# Design review: a minibinder for a Nonlabens STAS/SEC14 domain-containing protein

The starting design is an 85-residue helical minibinder that rests its second and third helices against a STAS/SEC14 domain-containing protein from Nonlabens.

Target: MNILELGFGKFELHKDIIIGIINEGIHFNMALNSILNDEIIAHYGTEQKLGYISMRENSYSIDPMVHLYNTKHQNLRSISIVESNSQIISSVDLESKFFKPGKLQSFFNKEHAINWTNSQLLN

Starting design: MKTKIEKEIEKAFKKFKKKLKEKGKGADEKELKELMDEVKKIFDELMELIKKEKNKKRYEELIYNNYAELAKEIFDRKEELEEKQ

The two are predicted to dock like this:
Amino acid sequence: MNILELGFGKFELHKDIIIGIINEGIHFNMALNSILNDEIIAHYGTEQKLGYISMRENSYSIDPMVHLYNTKHQNLRSISIVESNSQIISSVDLESKFFKPGKLQSFFNKEHAINWTNSQLLN
Amino acid sequence: MKTKIEKEIEKAFKKFKKKLKEKGKGADEKELKELMDEVKKIFDELMELIKKEKNKKRYEELIYNNYAELAKEIFDRKEELEEKQ
């Protein structure tokens, strides 16, 4: 397992699952998404099926258009969002409108997100 | 029944949708980028408009639905141009 540390977040690169944490106060936009995707491609290539798990531990904002552009990555099979604390009202249902139908979902804990992600990798 | 704010949201996106229809078939990559920037600006302005509203969740859904639809249309046209090159 490799750890990818970028100026805007930290990403654990597992066999076929990426677990990421965006830093407090970041606005995750197309520019940052491009940087992350370049690193993911450098590590995994473009053919291996991948799942992404976002651990939303920090308060940050996201331009939902990043999800739309990520549909170009055919090997990205799913996006899971883990809201480990109940304090923040999740916009995940709204964000899901930008990604592949049924392929962006939220979970209360990491274990559930991993299980779902693995099921999406088998499809 | 539509509220005044819902009508304002729909008016903004309808105006943009008309512009997209008029420009879309002949738009080059630069023009498509400008259209994408414009729809994002509309999204940001409308999100600011509803920031303190009591029915914020309903307005957010309307804004996100329109933004997703229009952004996807521009995205698809951009992909079509890249395939021709």

From binder helix 2, Met36, Lys40 and Phe43 meet the target around Asp63, Pro64 and Met65. Helix 3 runs across target Leu94, Lys97 and Phe98, sets its Tyr64 and Tyr67 against target Pro64, and continues to target Leu68, Tyr69 and Lys72.

All structures and effects here are computed predictions, with nothing measured in a laboratory. Substitutions are always in the binder. Each variant is built on the baseline, the best design so far, and is carried forward only if it improves on it.

## 1. Ala68→Asn/Ala71→Val/Phe75→Trp

Binder Ala68 rests on target Phe98, Ala71 grazes target Met65 and Leu68, and Phe75 lies against target Leu68, Tyr69 and Lys72. Consider the three substitutions together, which are predicted to worsen binding greatly. No reliable pose emerges. Crowding by the larger side chains is plausible, but none can be blamed individually.

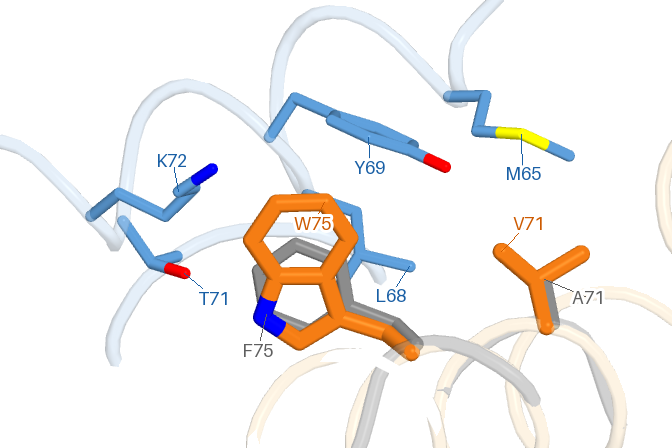
Phe75→Trp and Ala71→Val laid onto the baseline pose near target Met65, Leu68, Tyr69 and Lys72, with old side chains gray, new ones orange and target residues blue. These views use one predicted model apiece and draw its polar contacts as dashes; the text counts only contacts that most of the models share.

## 2. Lys52→Asn/Ala68→Tyr

Binder Lys52 sits in a loop with no lasting target contact, while Ala68 touches target Phe98. The pair is predicted to be favorable for binding and enters the baseline. Tyr68 covers both target Lys97 and Phe98, although binder Asn65 stops packing against that lysine. Since Asn52 also lacks a steady contact, the broad aromatic ring is the likelier contributor.

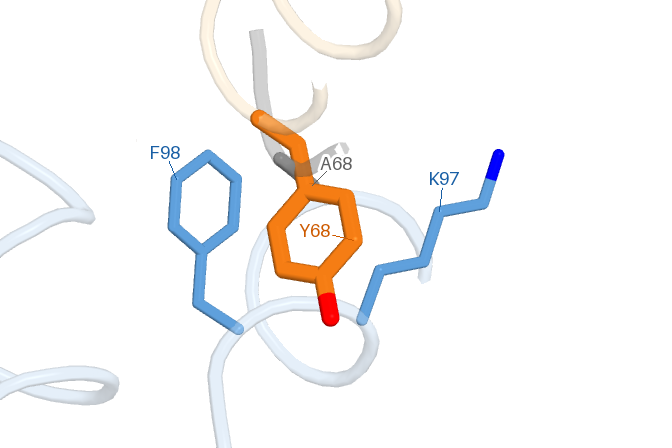
Ala68→Tyr beside target Lys97 and Phe98.

## 3. Tyr64→Gln/Glu79→Asp

Binder Tyr64 lies on target Pro64 and Leu94, and Glu79 forms a salt bridge with target Lys72. The computed outcome is a strongly destabilized complex. The binder cannot be placed with confidence. Losing a ring from a nonpolar patch could be responsible, as could shortening the acid's reach.

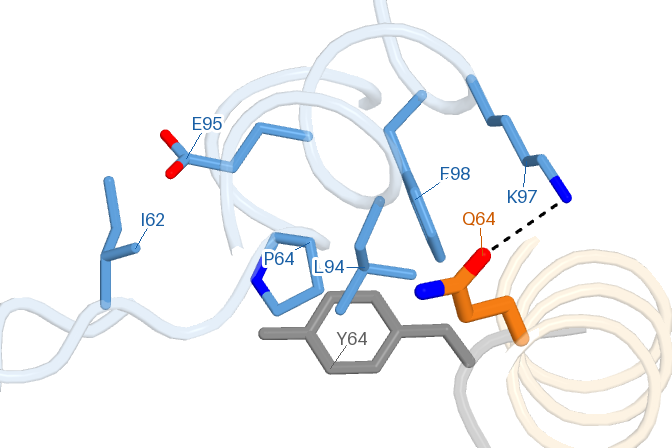
Tyr64→Gln among target Pro64, Leu94, Glu95 and Phe98.

## 4. Phe43→Met/Tyr67→His

Binder Phe43 touches target Pro64. Tyr67 hydrogen-bonds to target Asp63 and nestles against it and target Pro64, Met65 and Phe98. In the presence of these substitutions, predicted binding appears greatly diminished. There is no dependable pose to inspect, but replacing two large rings probably thins the cover over the target's proline.

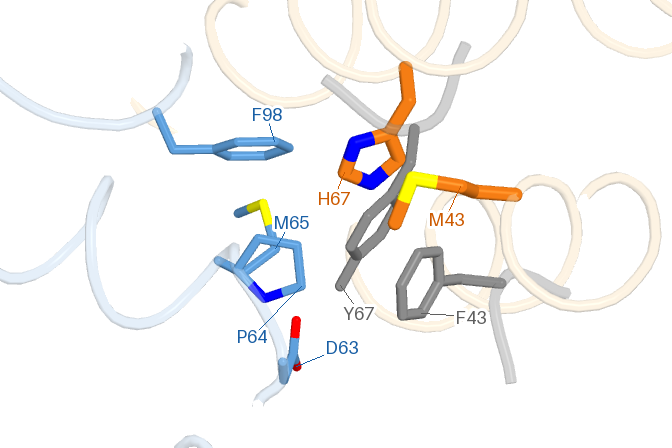
Tyr67→His and Phe43→Met around target Asp63, Pro64, Met65 and Phe98.

## 5. Glu60→Asp/Lys72→Gln

Binder Glu60 only brushes target Leu94, and the binder's own Lys72 leans on target Leu68. Consider this pair, which tends to worsen modelled binding. Asp60 remains a marginal contact, and Gln72 scarcely reaches target Leu68. The lysine's long hydrocarbon stem may supply packing that glutamine cannot.

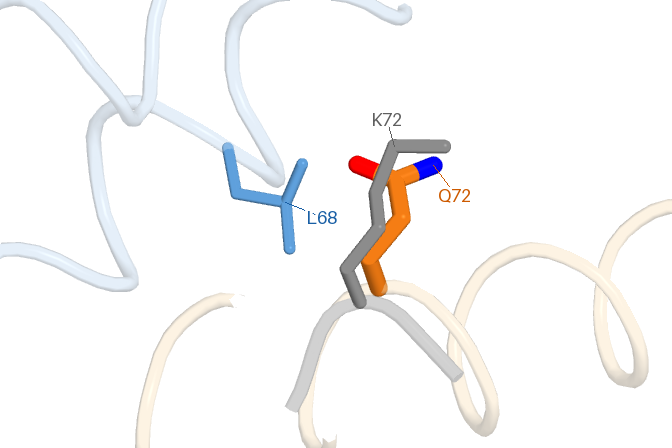
Lys72→Gln next to target Leu68.

## 6. Met36→Val/Tyr67→Met

Binder Met36 contacts target Met65 and Tyr69, while Tyr67 links target Asp63, Pro64 and Met65 with target Phe98. The combination is highly unfavorable for predicted binding. The binder adopts a different pose, with Val36 skimming target Ser90 and Leu94, and Met67 keeping only target Phe98. Loss of the tyrosine's ring and hydrogen bond may remove a locating contact, though the valine could contribute.

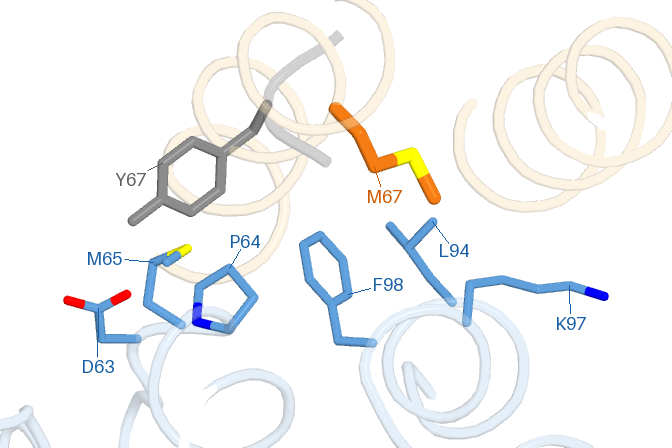
Tyr67→Met with target Asp63, Pro64, Met65 and Phe98.

## 7. Glu61→Lys/Asn65→Leu

Binder Glu61 rests against target Leu94, and Asn65 hydrogen-bonds to target Lys97. The predicted outcome is a much less stable complex, with no trustworthy pose. Leucine's side chain cannot make that hydrogen bond, and the added positive charge may repel the target's lysine.

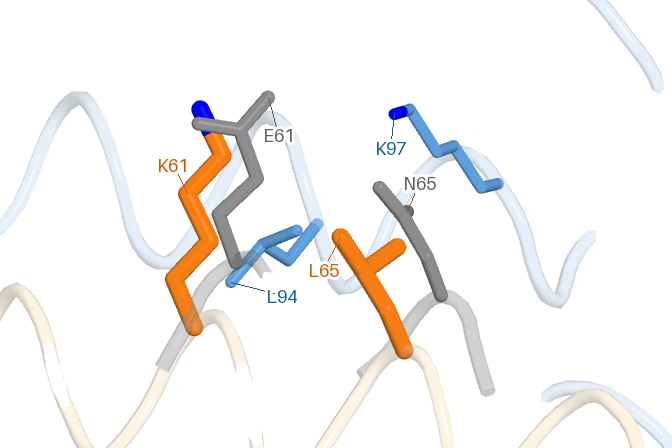
Asn65→Leu and Glu61→Lys near target Leu94 and Lys97.

## 8. Lys40→Ile/Phe43→Met

In the baseline, binder Lys40 hydrogen-bonds to target His27 and lies along target Asp63, while Phe43 meets target Pro64. With both replaced, modelled binding appears sharply diminished, and the binder's placement is uncertain. Isoleucine offers nothing polar to a polar site, which may be costly. Phe43→Met is also present in variant 4, so it is suspect too, without being isolated.

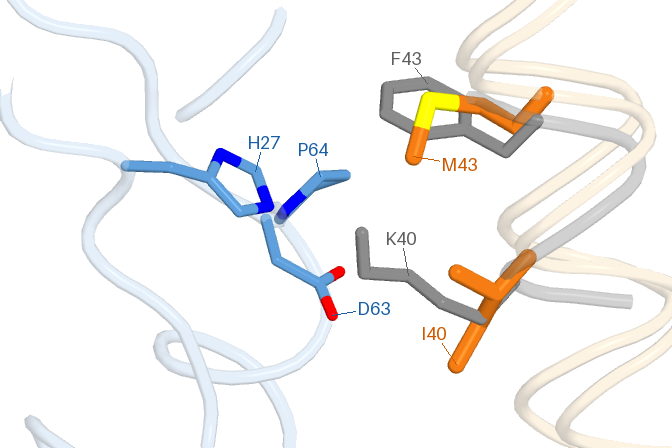
Lys40→Ile and Phe43→Met beside target His27, Asp63 and Pro64.

## 9. Met36→Gln/Lys40→Ser/Tyr68→Ala

Binder Met36 touches target Met65 and Tyr69, Lys40 meets target His27 and Asp63, and Tyr68 covers target Lys97 and Phe98. Consider this set, which is expected to worsen binding. The pose changes: Gln36 bonds to the backbone of target Ser90 and contacts target Leu94, Ser40 bonds to target Lys97, and Ala68 meets target Met65 and Phe98. These contacts apparently fail to make up for the original arrangement, including the ring gained in variant 2.

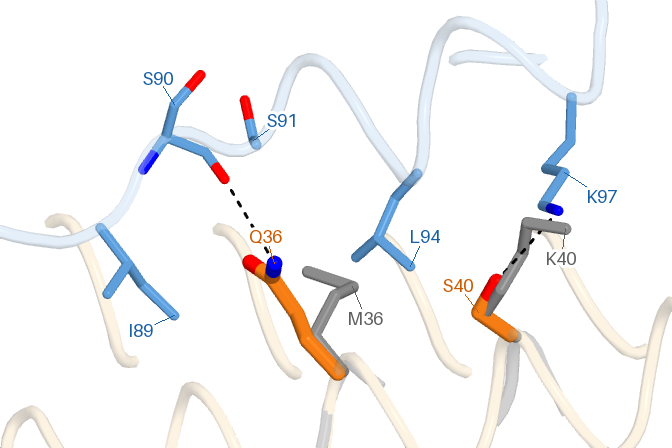
Met36→Gln and Lys40→Ser near target Ser90, Leu94 and Lys97, with the old binder laid onto the variant's pose.

## 10. Lys40→Ser/Lys57→Arg

Binder Lys40 again starts at target His27 and Asp63, and Lys57 just reaches target Ser90. The pair is favorable for computed binding, and this variant becomes the baseline. Ser40 hydrogen-bonds to target Asp63, and Arg57 to the backbone of target Ser90. Binder Asp44 takes over the bond to target His27, though it comes close to the like-charged target Asp63, and binder Tyr64 adds contact with target Glu95. The reorganized polar network probably explains the gain, to which either substitution may contribute.

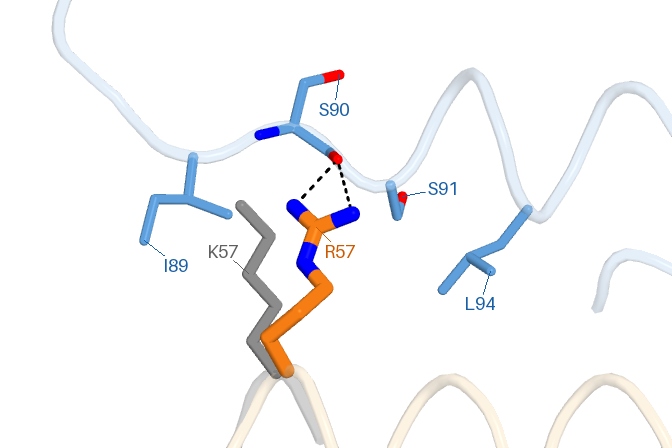
Lys57→Arg alongside target Ile89, Ser90, Ser91 and Leu94.

## 11. Tyr64→Gln/Tyr68→Val

Binder Tyr64 spans target Pro64, Leu94 and Glu95, and Tyr68 lies over target Lys97 and Phe98. The modelled outcome is a severely destabilized complex. Val68 keeps the same partners, but Gln64 now meets target Leu94 and Lys97, and the pose shifts. Binder Phe43 moves from target Pro64 to Leu94, and the hydrogen bonds from Ser40 and Asp44 disappear. A new salt bridge from binder Glu61 to target Lys97 does not compensate, suggesting that the rings help hold both helices in register.

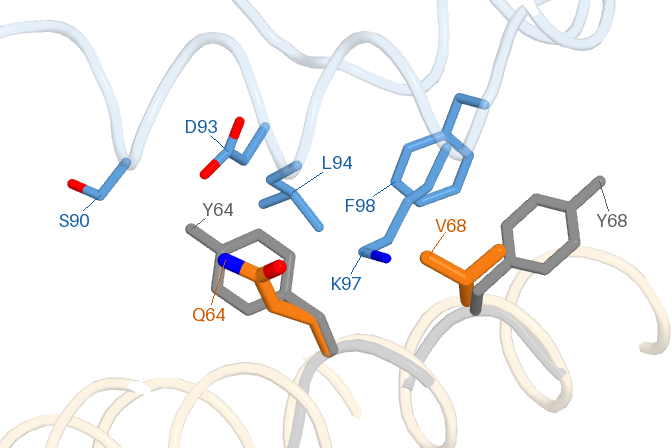
Tyr64→Gln and Tyr68→Val near target Leu94, Lys97 and Phe98, with the old binder laid onto the variant's pose.

## 12. Arg57→Ile/Glu61→Phe/Ala71→Gln

Binder Arg57 bonds to the backbone of target Ser90, Glu61 touches target Leu94, and Ala71 sits against target Met65. In the presence of all three substitutions, predicted binding appears far weaker. No convincing pose results. Isoleucine cannot reproduce the arginine's hydrogen bond, and extra bulk at the other two positions may obstruct close approach.

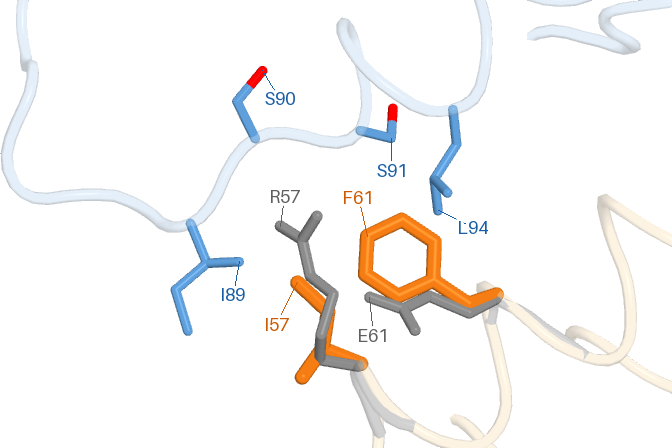
Arg57→Ile and Glu61→Phe laid onto the baseline pose near target Ser90 and Leu94.

## 13. Tyr67→Arg/Phe75→Met

Binder Tyr67 contacts target Asp63, Pro64, Met65 and Phe98, while Phe75 covers target Leu68, Tyr69 and Lys72. The pair is predicted to be very unfavorable for binding. Arg67 forms a salt bridge with target Asp63 but no longer covers target Pro64. Met75 retains the phenylalanine's partners and adds target Met65. Flexible chains thus reach much of the same surface, but presumably fit it less snugly than rings.

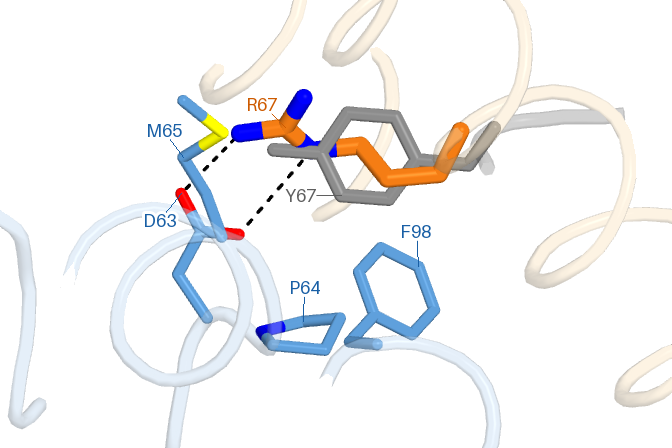
Tyr67→Arg facing target Asp63, Pro64, Met65 and Phe98.

## 14. Glu60→Met/Ile74→Val/Lys78→Arg

Binder Glu60 grazes target Leu94, Ile74 has no consistent partner, and Lys78 leans on target Tyr69. Consider this trio, which tends to improve predicted binding and is carried into the baseline. Met60 settles against target Ser91 and Leu94, while neither Val74 nor Arg78 holds a steady contact. Replacing a charge with a hydrophobic chain beside the target's leucine is the most plausible benefit, although it is not tested alone.

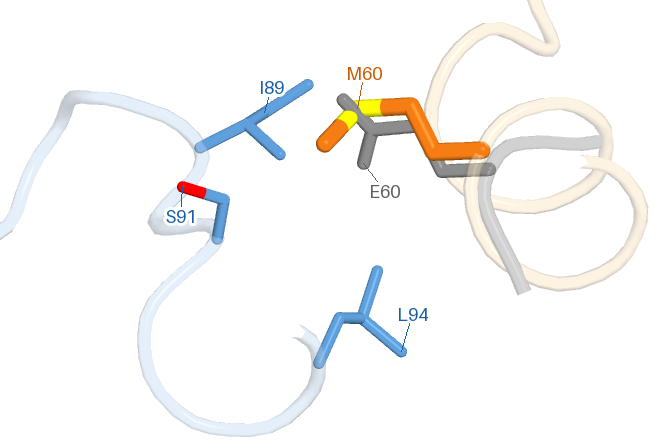
Glu60→Met beside target Ile89, Ser91 and Leu94.

## 15. Asp44→Glu/Arg78→Leu

Binder Asp44 touches and hydrogen-bonds to target His27, close to target Asp63. Arg78 has no regular partner. These substitutions are roughly neutral for computed binding and are not kept. Glu44 preserves both the hydrogen bond and the nearness of like charges, and Leu78 gains no contact, so the interface chemistry changes little.

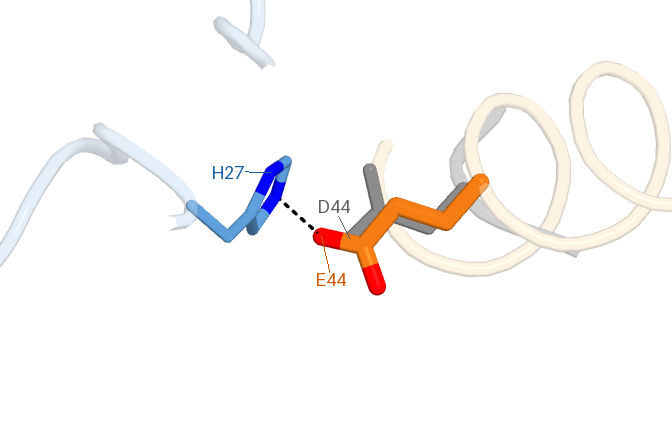
Asp44→Glu next to target His27.

## 16. Phe43→Leu/Glu69→Gln

Binder Phe43 now rests on target Asp63 and Pro64, while Glu69 makes no persistent contact. The expected outcome is a less stable complex. Leu43 keeps target Asp63 but misses the proline, and Gln69 remains unengaged. Binder Phe75 gains target Met65, but Glu82 loses a salt bridge to target Lys72. Reduced cover over the proline is the likely cost, consistent with both variants carrying Met43.

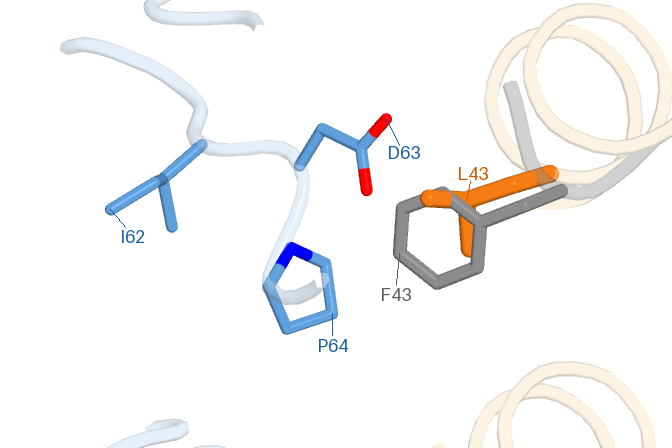
Phe43→Leu with target Ile62, Asp63 and Pro64.

## 17. Arg57→Ala/Ala71→Tyr/Glu79→Asp

In this baseline, binder Arg57 bonds to the backbone of target Ser90, pairs with target Asp93 and lies on target Leu94. Ala71 touches target Met65, and Glu79 pairs with target Lys72. With these substitutions present, modelled binding appears much diminished. Ala57 merely brushes target Ile89. Tyr71 contacts target Met65 while binder Met36 loses it, and Asp79 keeps the salt bridge without the packing. The missing arginine contacts are a plausible cause, but all three changes may matter.

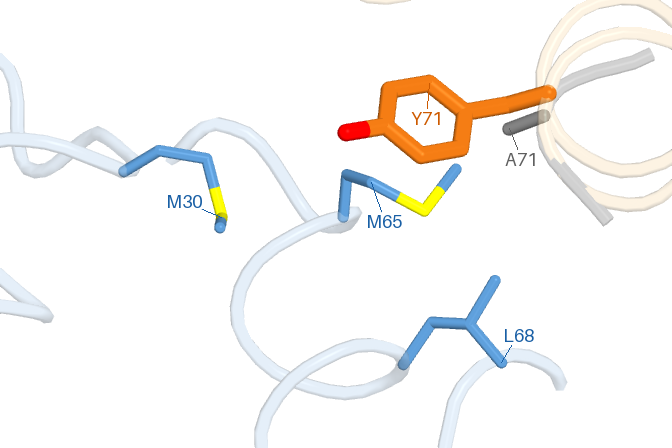
Ala71→Tyr near target Met30, Met65 and Leu68.

## 18. Met36→Ala/Glu61→Ile

Binder Met36 lies against target Met65, and Glu61 against target Leu94. Consider this pair, which tends to leave predicted binding about where it is, so the baseline stands. Both new residues keep those partners, although binder Arg57 loses its packing with target Leu94, as does Ala71 with target Met65. Neither the methionine's length nor the glutamate's charge seems essential.

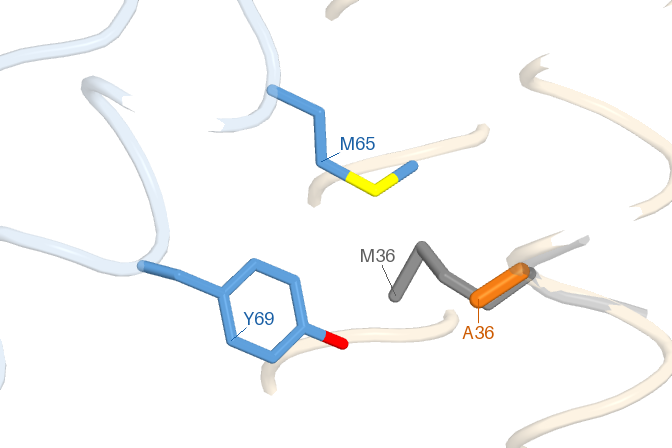
Met36→Ala beside target Met65 and Tyr69.

## 19. Tyr64→His/Tyr68→Glu

Binder Tyr64 contacts target Pro64, Leu94 and Glu95, and Tyr68 covers target Lys97 and Phe98. The computed outcome is a greatly destabilized complex. His64 retains only target Leu94, while Glu68 keeps both partners. Binder Lys72 gains a hydrogen bond to the backbone of target Lys97, and Ala71 loses target Met65. A smaller polar ring and a carboxylate probably cover this largely nonpolar surface poorly.

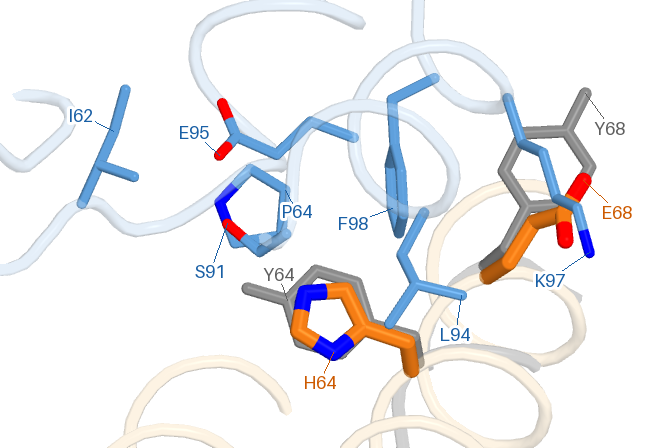
Tyr64→His and Tyr68→Glu among target Pro64, Leu94, Glu95, Lys97 and Phe98.

## The final design and what the target wants

The best design is variant 14, predicted to bind far better than the start and modelled with a confident interface. It carries Lys40→Ser/Lys52→Asn/Lys57→Arg/Glu60→Met/Ala68→Tyr/Ile74→Val/Lys78→Arg.

Final design: MKTKIEKEIEKAFKKFKKKLKEKGKGADEKELKELMDEVSKIFDELMELIKNEKNKRRYMELIYNNYYELAKEVFDRREELEEKQ

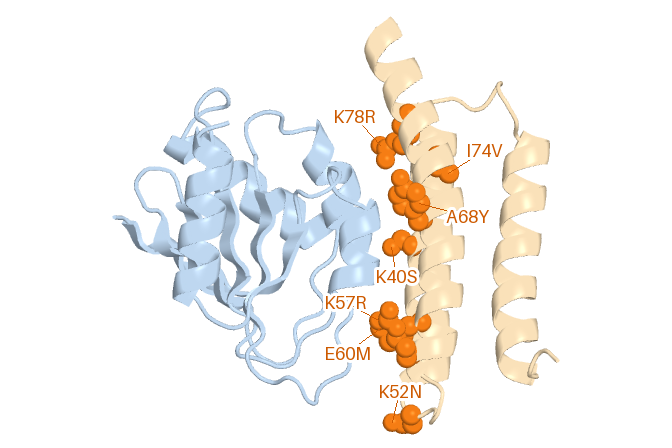
The whole final complex, with the target pale blue, the binder pale orange and side chains that differ from the start as orange spheres.

The predictions favor an aromatic center over target Pro64, Met65, Leu94 and Phe98, built from binder Phe43, Tyr64, Tyr67 and Tyr68. Beside it, they favor hydrophobic Met60 against target Leu94, small Ala71 against target Met65, and the Phe75 ring over target Leu68 and Tyr69.

Polar partners surround this center. Binder Ser40 and Tyr67 hydrogen-bond to target Asp63, and either acid at binder position 44 serves target His27. Arg57 reaches target Ser90 and Asp93, while Glu79 and Glu82 pair with target Lys72. Binder positions 36, 61 and 78 allow some freedom, accepting alanine, isoleucine and leucine respectively.

The predictions disfavor exchanging the central rings for smaller, flexible or charged side chains, even where a new salt bridge forms. Variants that enlarge binder Ala71, remove Arg57, shorten Glu79 or combine Lys61 with Leu65 also fare poorly. Because every variant changes several residues, these preferences are inferred from combinations, and the best supported is to keep the aromatic cover over target Pro64 and Phe98.